# Designing a minibinder for a flagellar rod protein

The target is the flagellar basal body rod FlgEFG protein of Rhodothalassium salexigens, or possibly one domain of it.

Target sequence: MTIDSAQATAIAGLQAAQTSFETSAVRLSQSAAGGAEGRIVKDIVDLRRSAVAFDANVRTVKASDEMLDTLLDRVDERA

Starting binder, 92 residues: SEKELAIEGLDLLKEFLKEVKDFLPEYAGVIDKMIEAVDLKREYVISGGKDFKEKKRELLKSIEEDLPKLEKTKFSRTIKALFRVVKGFMAN

Predicted structure:
């Protein structure tokens, strides 16, 4: 197990978490706009859950300082 | 009650926006505007202020003017998703 392997896994996880967060955000936005109060609480819980996964992946990337610099310098261009 | 759920949702959203600001500080400017929008809606839910619609329009316009500047950045999709949530809460 290498740092590069852990970093690649975290970046892939970050992309997946970003997509999941976007899906949850759309649902919450629709529930909030439509006044569907019973769904708002569930949608907030789902958003928080996706945010926890997102945060965990960001923390892993930031713990690898060199790979964080690479992420900020357009990692998706050089992956 | 429905108002209590709305306030709880706004409070959870605000705490989440603060967390995102902490780990994506390059987006702090637009996130602070989103937090201001959440605070504005919270005040409206509690007090029913007459100026809410005009203040909302100005603040959302300011955020929308910031979004194109972020299109080049790695987390622009995340910021747009956050703004979509904020707009949903502001619609009611």
């Amino acid at each position: 197990m290498t740092i590069d392997s852990a970093q690649a896994t975290a970046i892939a996880g970050l992309q997946a978490a970003q997509t999941s967060f976007e899906t949850s955000a759309v649902r919450l936005s629709q529930s909030a706009a439509g006044g569907a109060e019973g769904r708002i609480v569930k949608d907030i819980v789902d958003l928080r859950r996706s945010a926890v996964a997102f945060d965990a992946n960001v923390r892993t990337v930031k713990a690898s300082d060199e790979m964080l610099d690479t992420l900020l310098d357009r990692v998706d261009e050089r992956a | 009650s429905e108002k209590e759920l709305a306030i709880e949702g706004l409070d959870l959203l605000k705490e989440f926006l603060k967390e995102v600001k902490d780990f994506l500080p390059e987006y702090a400017g637009v996130i602070d505007k989103m937090i201001e929008a959440v605070d504005l809606k919270r005040e409206y839910v509690i007090s029913g202020g007459k100026d809410f619609k005009e203040k909302k329009r100005e603040l959302l316009k300011s955020i929308e003017e910031d979004l194109p500047k972020l299109e080049k950045t790695k987390f622009s999709r995340t910021i747009k998703a956050l703004f979509r949530v904020v707009k949903g809460f502001m619609a009611n």

The site lies along the target's helices, where nonpolar residues such as F21, I40, I44 and F54 sit among polar ones such as Q18, E22, R48 and R59. All structures and binding effects described here are computed rather than measured. Every mutation is made in the binder, on the running best.

## 1. G to A at position 9

With G to A at position 9, in helix 1, the design likely ranks above the start as a binder. The start has no reliable placement, whereas the mutant docks with A9 grazing target I40, V41 and I44. Alanine favors helices more than glycine does, so it may steady this one. The mutation is kept.

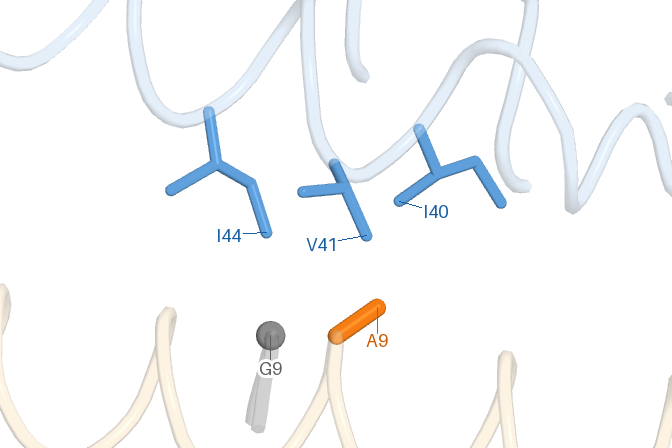
G to A at position 9, with the old side chain gray, the new one orange, and target I40, V41 and I44 blue. Only one of the repeated predictions is pictured each time, with dashes for its possible hydrogen bonds; the text counts only contacts that most of the models share.

## 2. L to Y at position 60

Introduced into helix 3, L to Y at position 60 is predicted to be about neutral for binding. Neither side chain makes lasting contact with the target, which probably explains why. L60 stays.

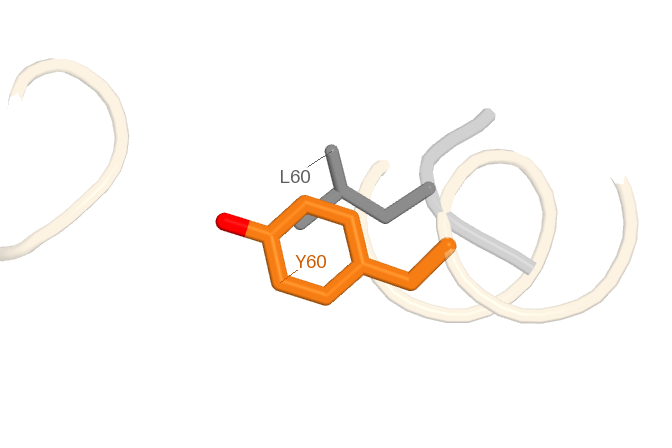
L to Y at position 60, with no target residue near enough to draw.

## 3. F to Y at position 23, T to L at position 78

For F to Y at position 23 with T to L at position 78, predicted binding is greatly weakened. Beforehand, F23 in helix 1 rests against target F54 and D55, while T78 in helix 4 hydrogen-bonds to target Q18. The mutant cannot be placed reliably. Either the added hydroxyl at 23 or the lost one at 78 could be responsible, and both mutations are dropped.

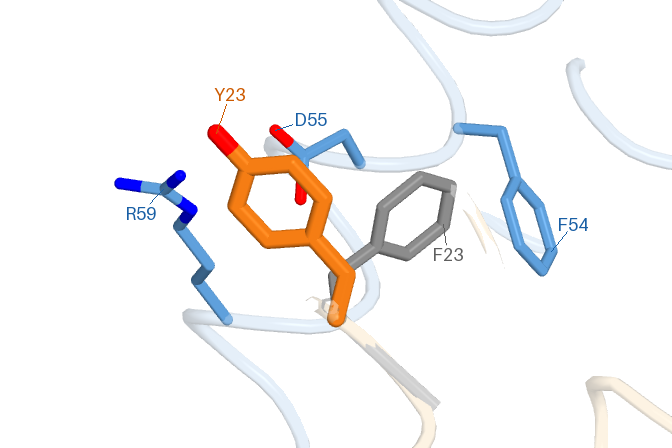
F to Y at position 23, overlaid on the earlier pose, beside target F54, D55 and R59.

## 4. F to V at position 16

Carrying F to V at position 16, the binder is expected to attach much more firmly. F16, in helix 1, touches target F21, L47, R48 and A51; valine keeps only L47 and R48. Binder V20 now reaches target F21, binder F23 reaches target V58, and binder D22 forms a salt bridge with target R59, although other contacts lapse, including a bridge to target K62. The smaller residue may let the helix seat better. V16 is kept.

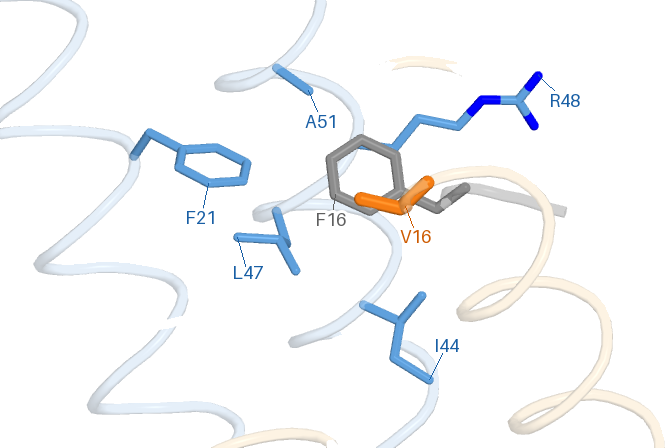
F to V at position 16, beside target F21, I44, L47, R48 and A51.

## 5. F to G at position 23

With F to G at position 23, the binder likely ranks far below the running best. The ring covers target F54, D55 and V58, whereas glycine only brushes D55, and binder E19 loses its salt bridge to target R48. Lost nonpolar packing is the probable cause. F23 stays.

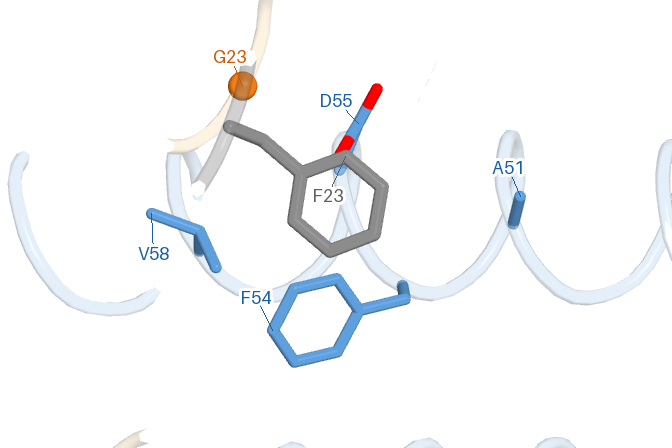
F to G at position 23, beside target A51, F54, D55 and V58.

## 6. N to I at position 92

At the binder's C-terminus, N to I at position 92 is a predicted setback for binding. Asparagine hydrogen-bonds to the backbone of target A32 and A33. Isoleucine lacks the amide and merely skims A32, and new packing elsewhere apparently fails to compensate. N92 stays.

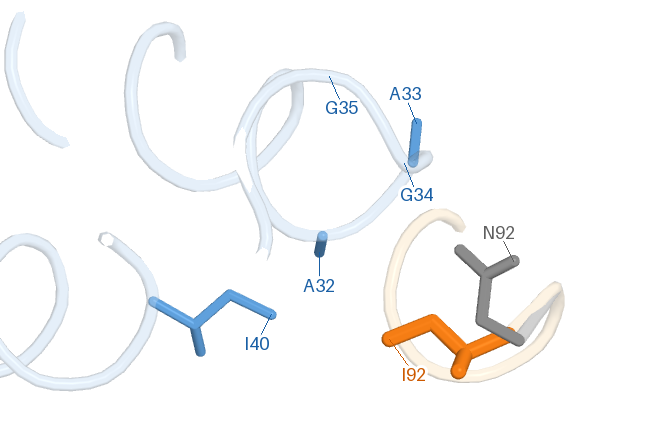
N to I at position 92, beside target A32, A33, G34, G35 and I40.

## 7. L to M at position 24, T to V at position 78

For L to M at position 24 with T to V at position 78, the prediction is weaker binding. Loop position 24 meets target F54 either way. Valine preserves threonine's packing against target F21 and F54 but loses the hydrogen bonds to target Q18 and E22. This suggests that the hydroxyl matters, though the pairing prevents a firm attribution. Neither is kept.

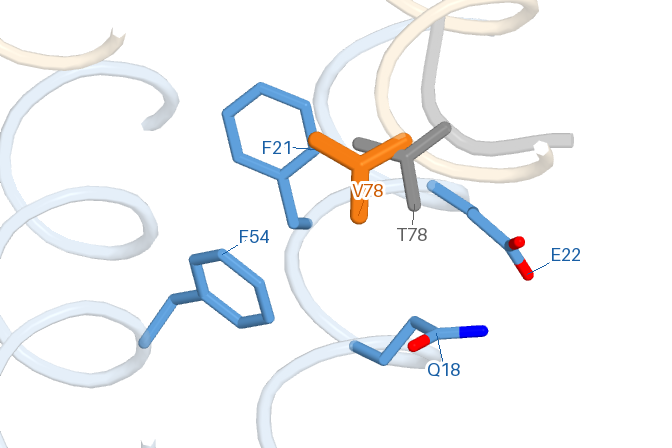
T to V at position 78, beside target Q18, F21, E22 and F54.

## 8. F to W at position 23, L to M at position 24

Carrying F to W at position 23 and L to M at position 24, the binder is expected to attach far less firmly. Both original residues lie against target F54, and the mutant has no dependable docking. Tryptophan may be too bulky here, but methionine could contribute. Both are discarded.

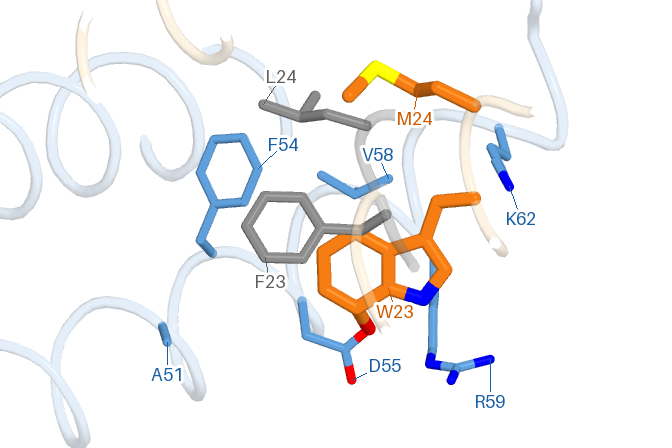
F to W at position 23 and L to M at position 24, beside target A51, F54, D55, V58, R59 and K62.

## 9. A to P at position 81

With A to P at position 81, the binder likely falls far below the running best. A81 sits against target E22, while the mutant has no convincing bound arrangement. Proline lacks a backbone amide hydrogen and probably disrupts helix 4. A81 stays.

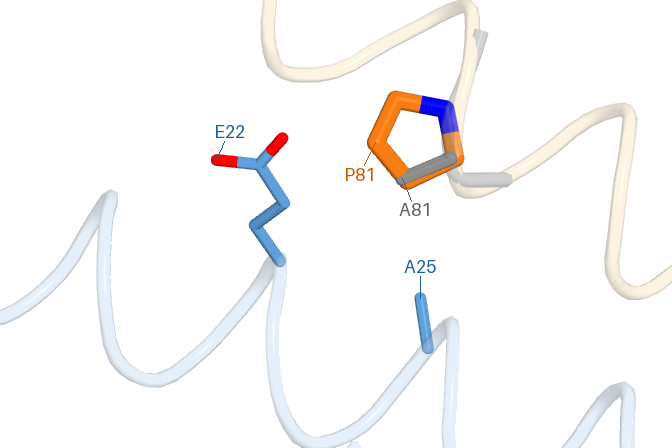
A to P at position 81, beside target E22 and A25.

## 10. L to I at position 5

Introduced into helix 1, L to I at position 5 is roughly neutral for modelled binding. Both isomers lightly touch target E37 and V41, suggesting a tolerant edge position. L5 stays.

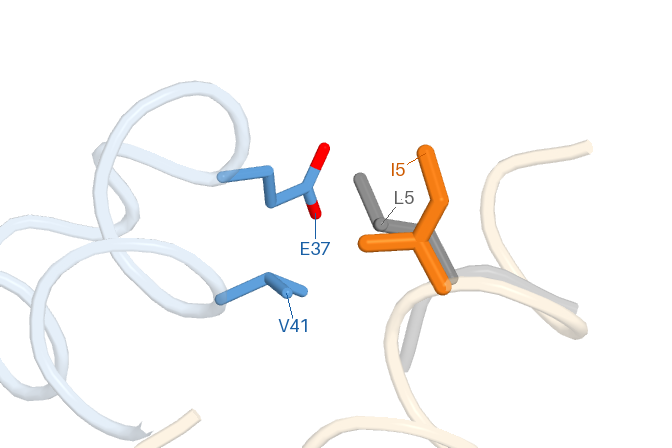
L to I at position 5, beside target E37 and V41.

## 11. R to W at position 77

For R to W at position 77, computed binding is sharply weakened. R77, in helix 4, lies against target E22, and the mutant has no trustworthy placement. A flexible, positive side chain plausibly suits that acidic neighbor better than a bulky neutral ring. R77 stays.

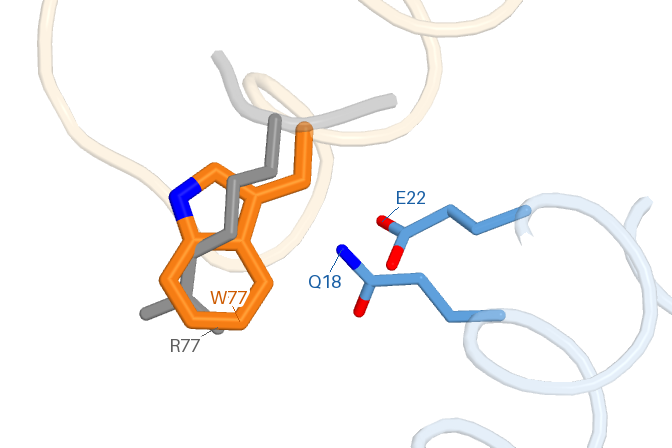
R to W at position 77, overlaid on the earlier pose, beside target Q18 and E22.

## 12. P to R at position 25, L to I at position 82

Carrying P to R at position 25 and L to I at position 82, the binder is predicted to hold less firmly. Before and after, loop position 25 has no lasting target contact and position 82, in helix 4, meets target F21. The salt bridge to target R59 and hydrogen bond to target A33 disappear. A looser loop or altered packing could be responsible. Neither mutation is kept.

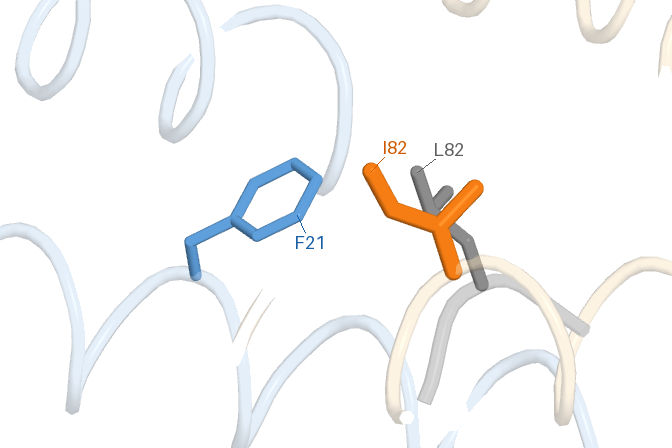
L to I at position 82, beside target F21.

## 13. V to F at position 16, F to M at position 89

With V to F at position 16 and F to M at position 89, the binder likely ranks far below the running best. V16 contacts target L47 and R48, and F89 in helix 4 nestles against target L28, A32 and I40; the mutant no longer docks reliably. Reversing step 4 probably hurts, leaving methionine's own effect unknown. Both are dropped.

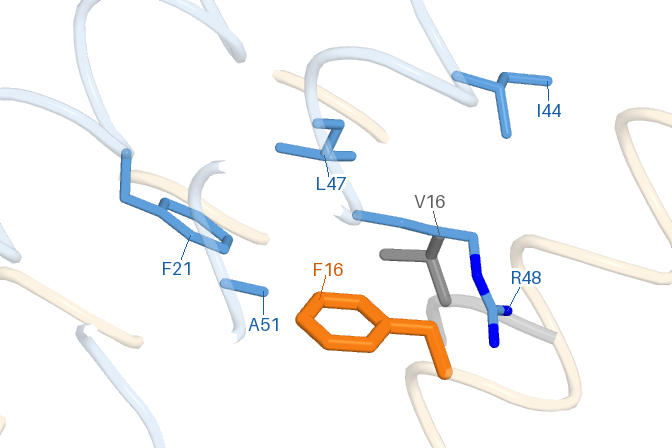
V to F at position 16, beside target F21, I44, L47, R48 and A51.

## 14. F to R at position 23

In this binder, F to R at position 23 is a large predicted setback. Arginine gains a salt bridge with target D55, but leaves target F54 and brings its positive charge near target R59, which loses its bridge to binder D22. Together with the glycine, tyrosine and tryptophan variants, this suggests a preference for phenylalanine's size and nonpolar character. F23 stays.

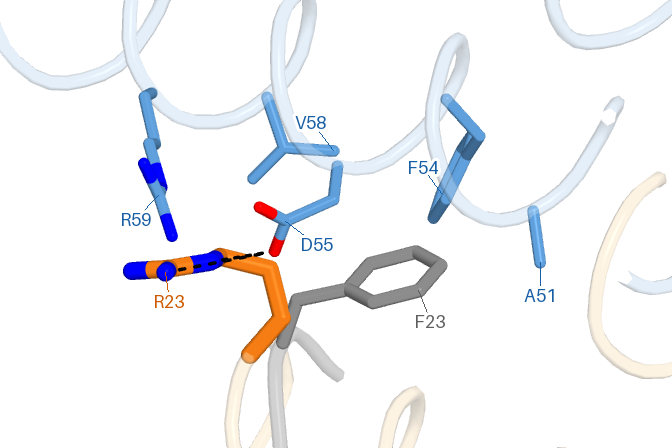
F to R at position 23, beside target A51, F54, D55, V58 and R59.

## 15. M to F at position 34, R to L at position 84

For M to F at position 34 with R to L at position 84, predicted binding improves. Position 34, in helix 2, makes no lasting target contact in either form. In helix 4, R84 presses against target S29, whereas leucine grazes V26 and S29. Binder F23 gains packing with target A51, and binder T78 with target E22, while binder N92 loses its hydrogen bonds. The binder may settle differently, but neither mutation can be credited alone. Both are kept.

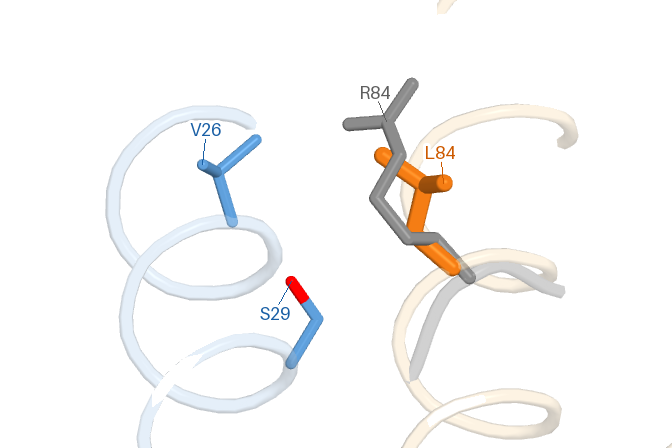
R to L at position 84, beside target V26 and S29.

## 16. E to K at position 2, K to R at position 74

Carrying E to K at position 2 and K to R at position 74, the binder is expected to attach about as firmly as before. K2, in helix 1, makes a new contact with target E37, and loop position 74 still skims target L14 and Q18. Binder N92 regains its hydrogen bonds, without evident net benefit. Neither mutation is kept.

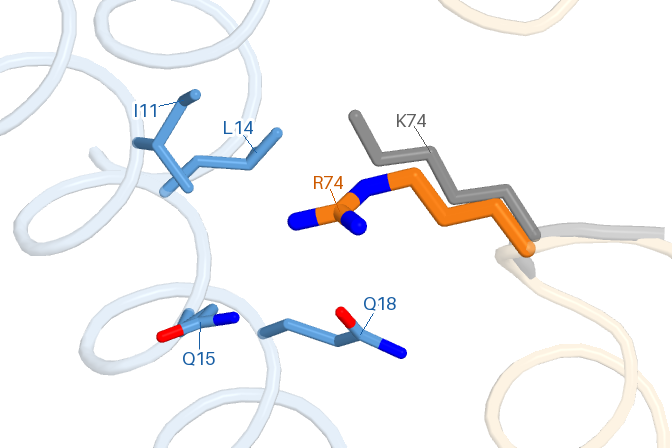
K to R at position 74, beside target I11, L14, Q15 and Q18.

## What the target wants

The best design carries A9, V16, F34 and L84. It docks confidently in the model and is predicted to bind far better than the start.

Final sequence: SEKELAIEALDLLKEVLKEVKDFLPEYAGVIDKFIEAVDLKREYVISGGKDFKEKKRELLKSIEEDLPKLEKTKFSRTIKALFLVVKGFMAN

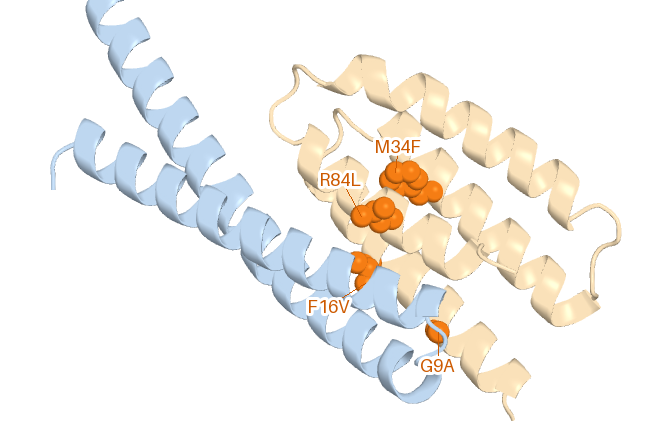
The final complex, with the target pale blue, the binder pale orange, and side chains that differ from the start as orange spheres.

The predictions favor an interface carried by binder helices 1 and 4. Helix 1 does best with phenylalanine at 23 against target F54 and V58, valine rather than phenylalanine at 16, and alanine rather than glycine at 9. Its acidic E15 and E19 pair with target R48, and its D22 with target R59, although these positions are untested.

On helix 4, the predictions favor arginine at 77 and alanine at 81 beside target E22. Less certainly, because the evidence comes from paired mutations, they favor hydrogen-bonding threonine at 78, leucine at 82 against target F21, and phenylalanine at 89 against target L28 and I40.

They argue against proline at 81, tryptophan at 77, isoleucine at 92, and removing the ring at 23, even in exchange for a salt bridge.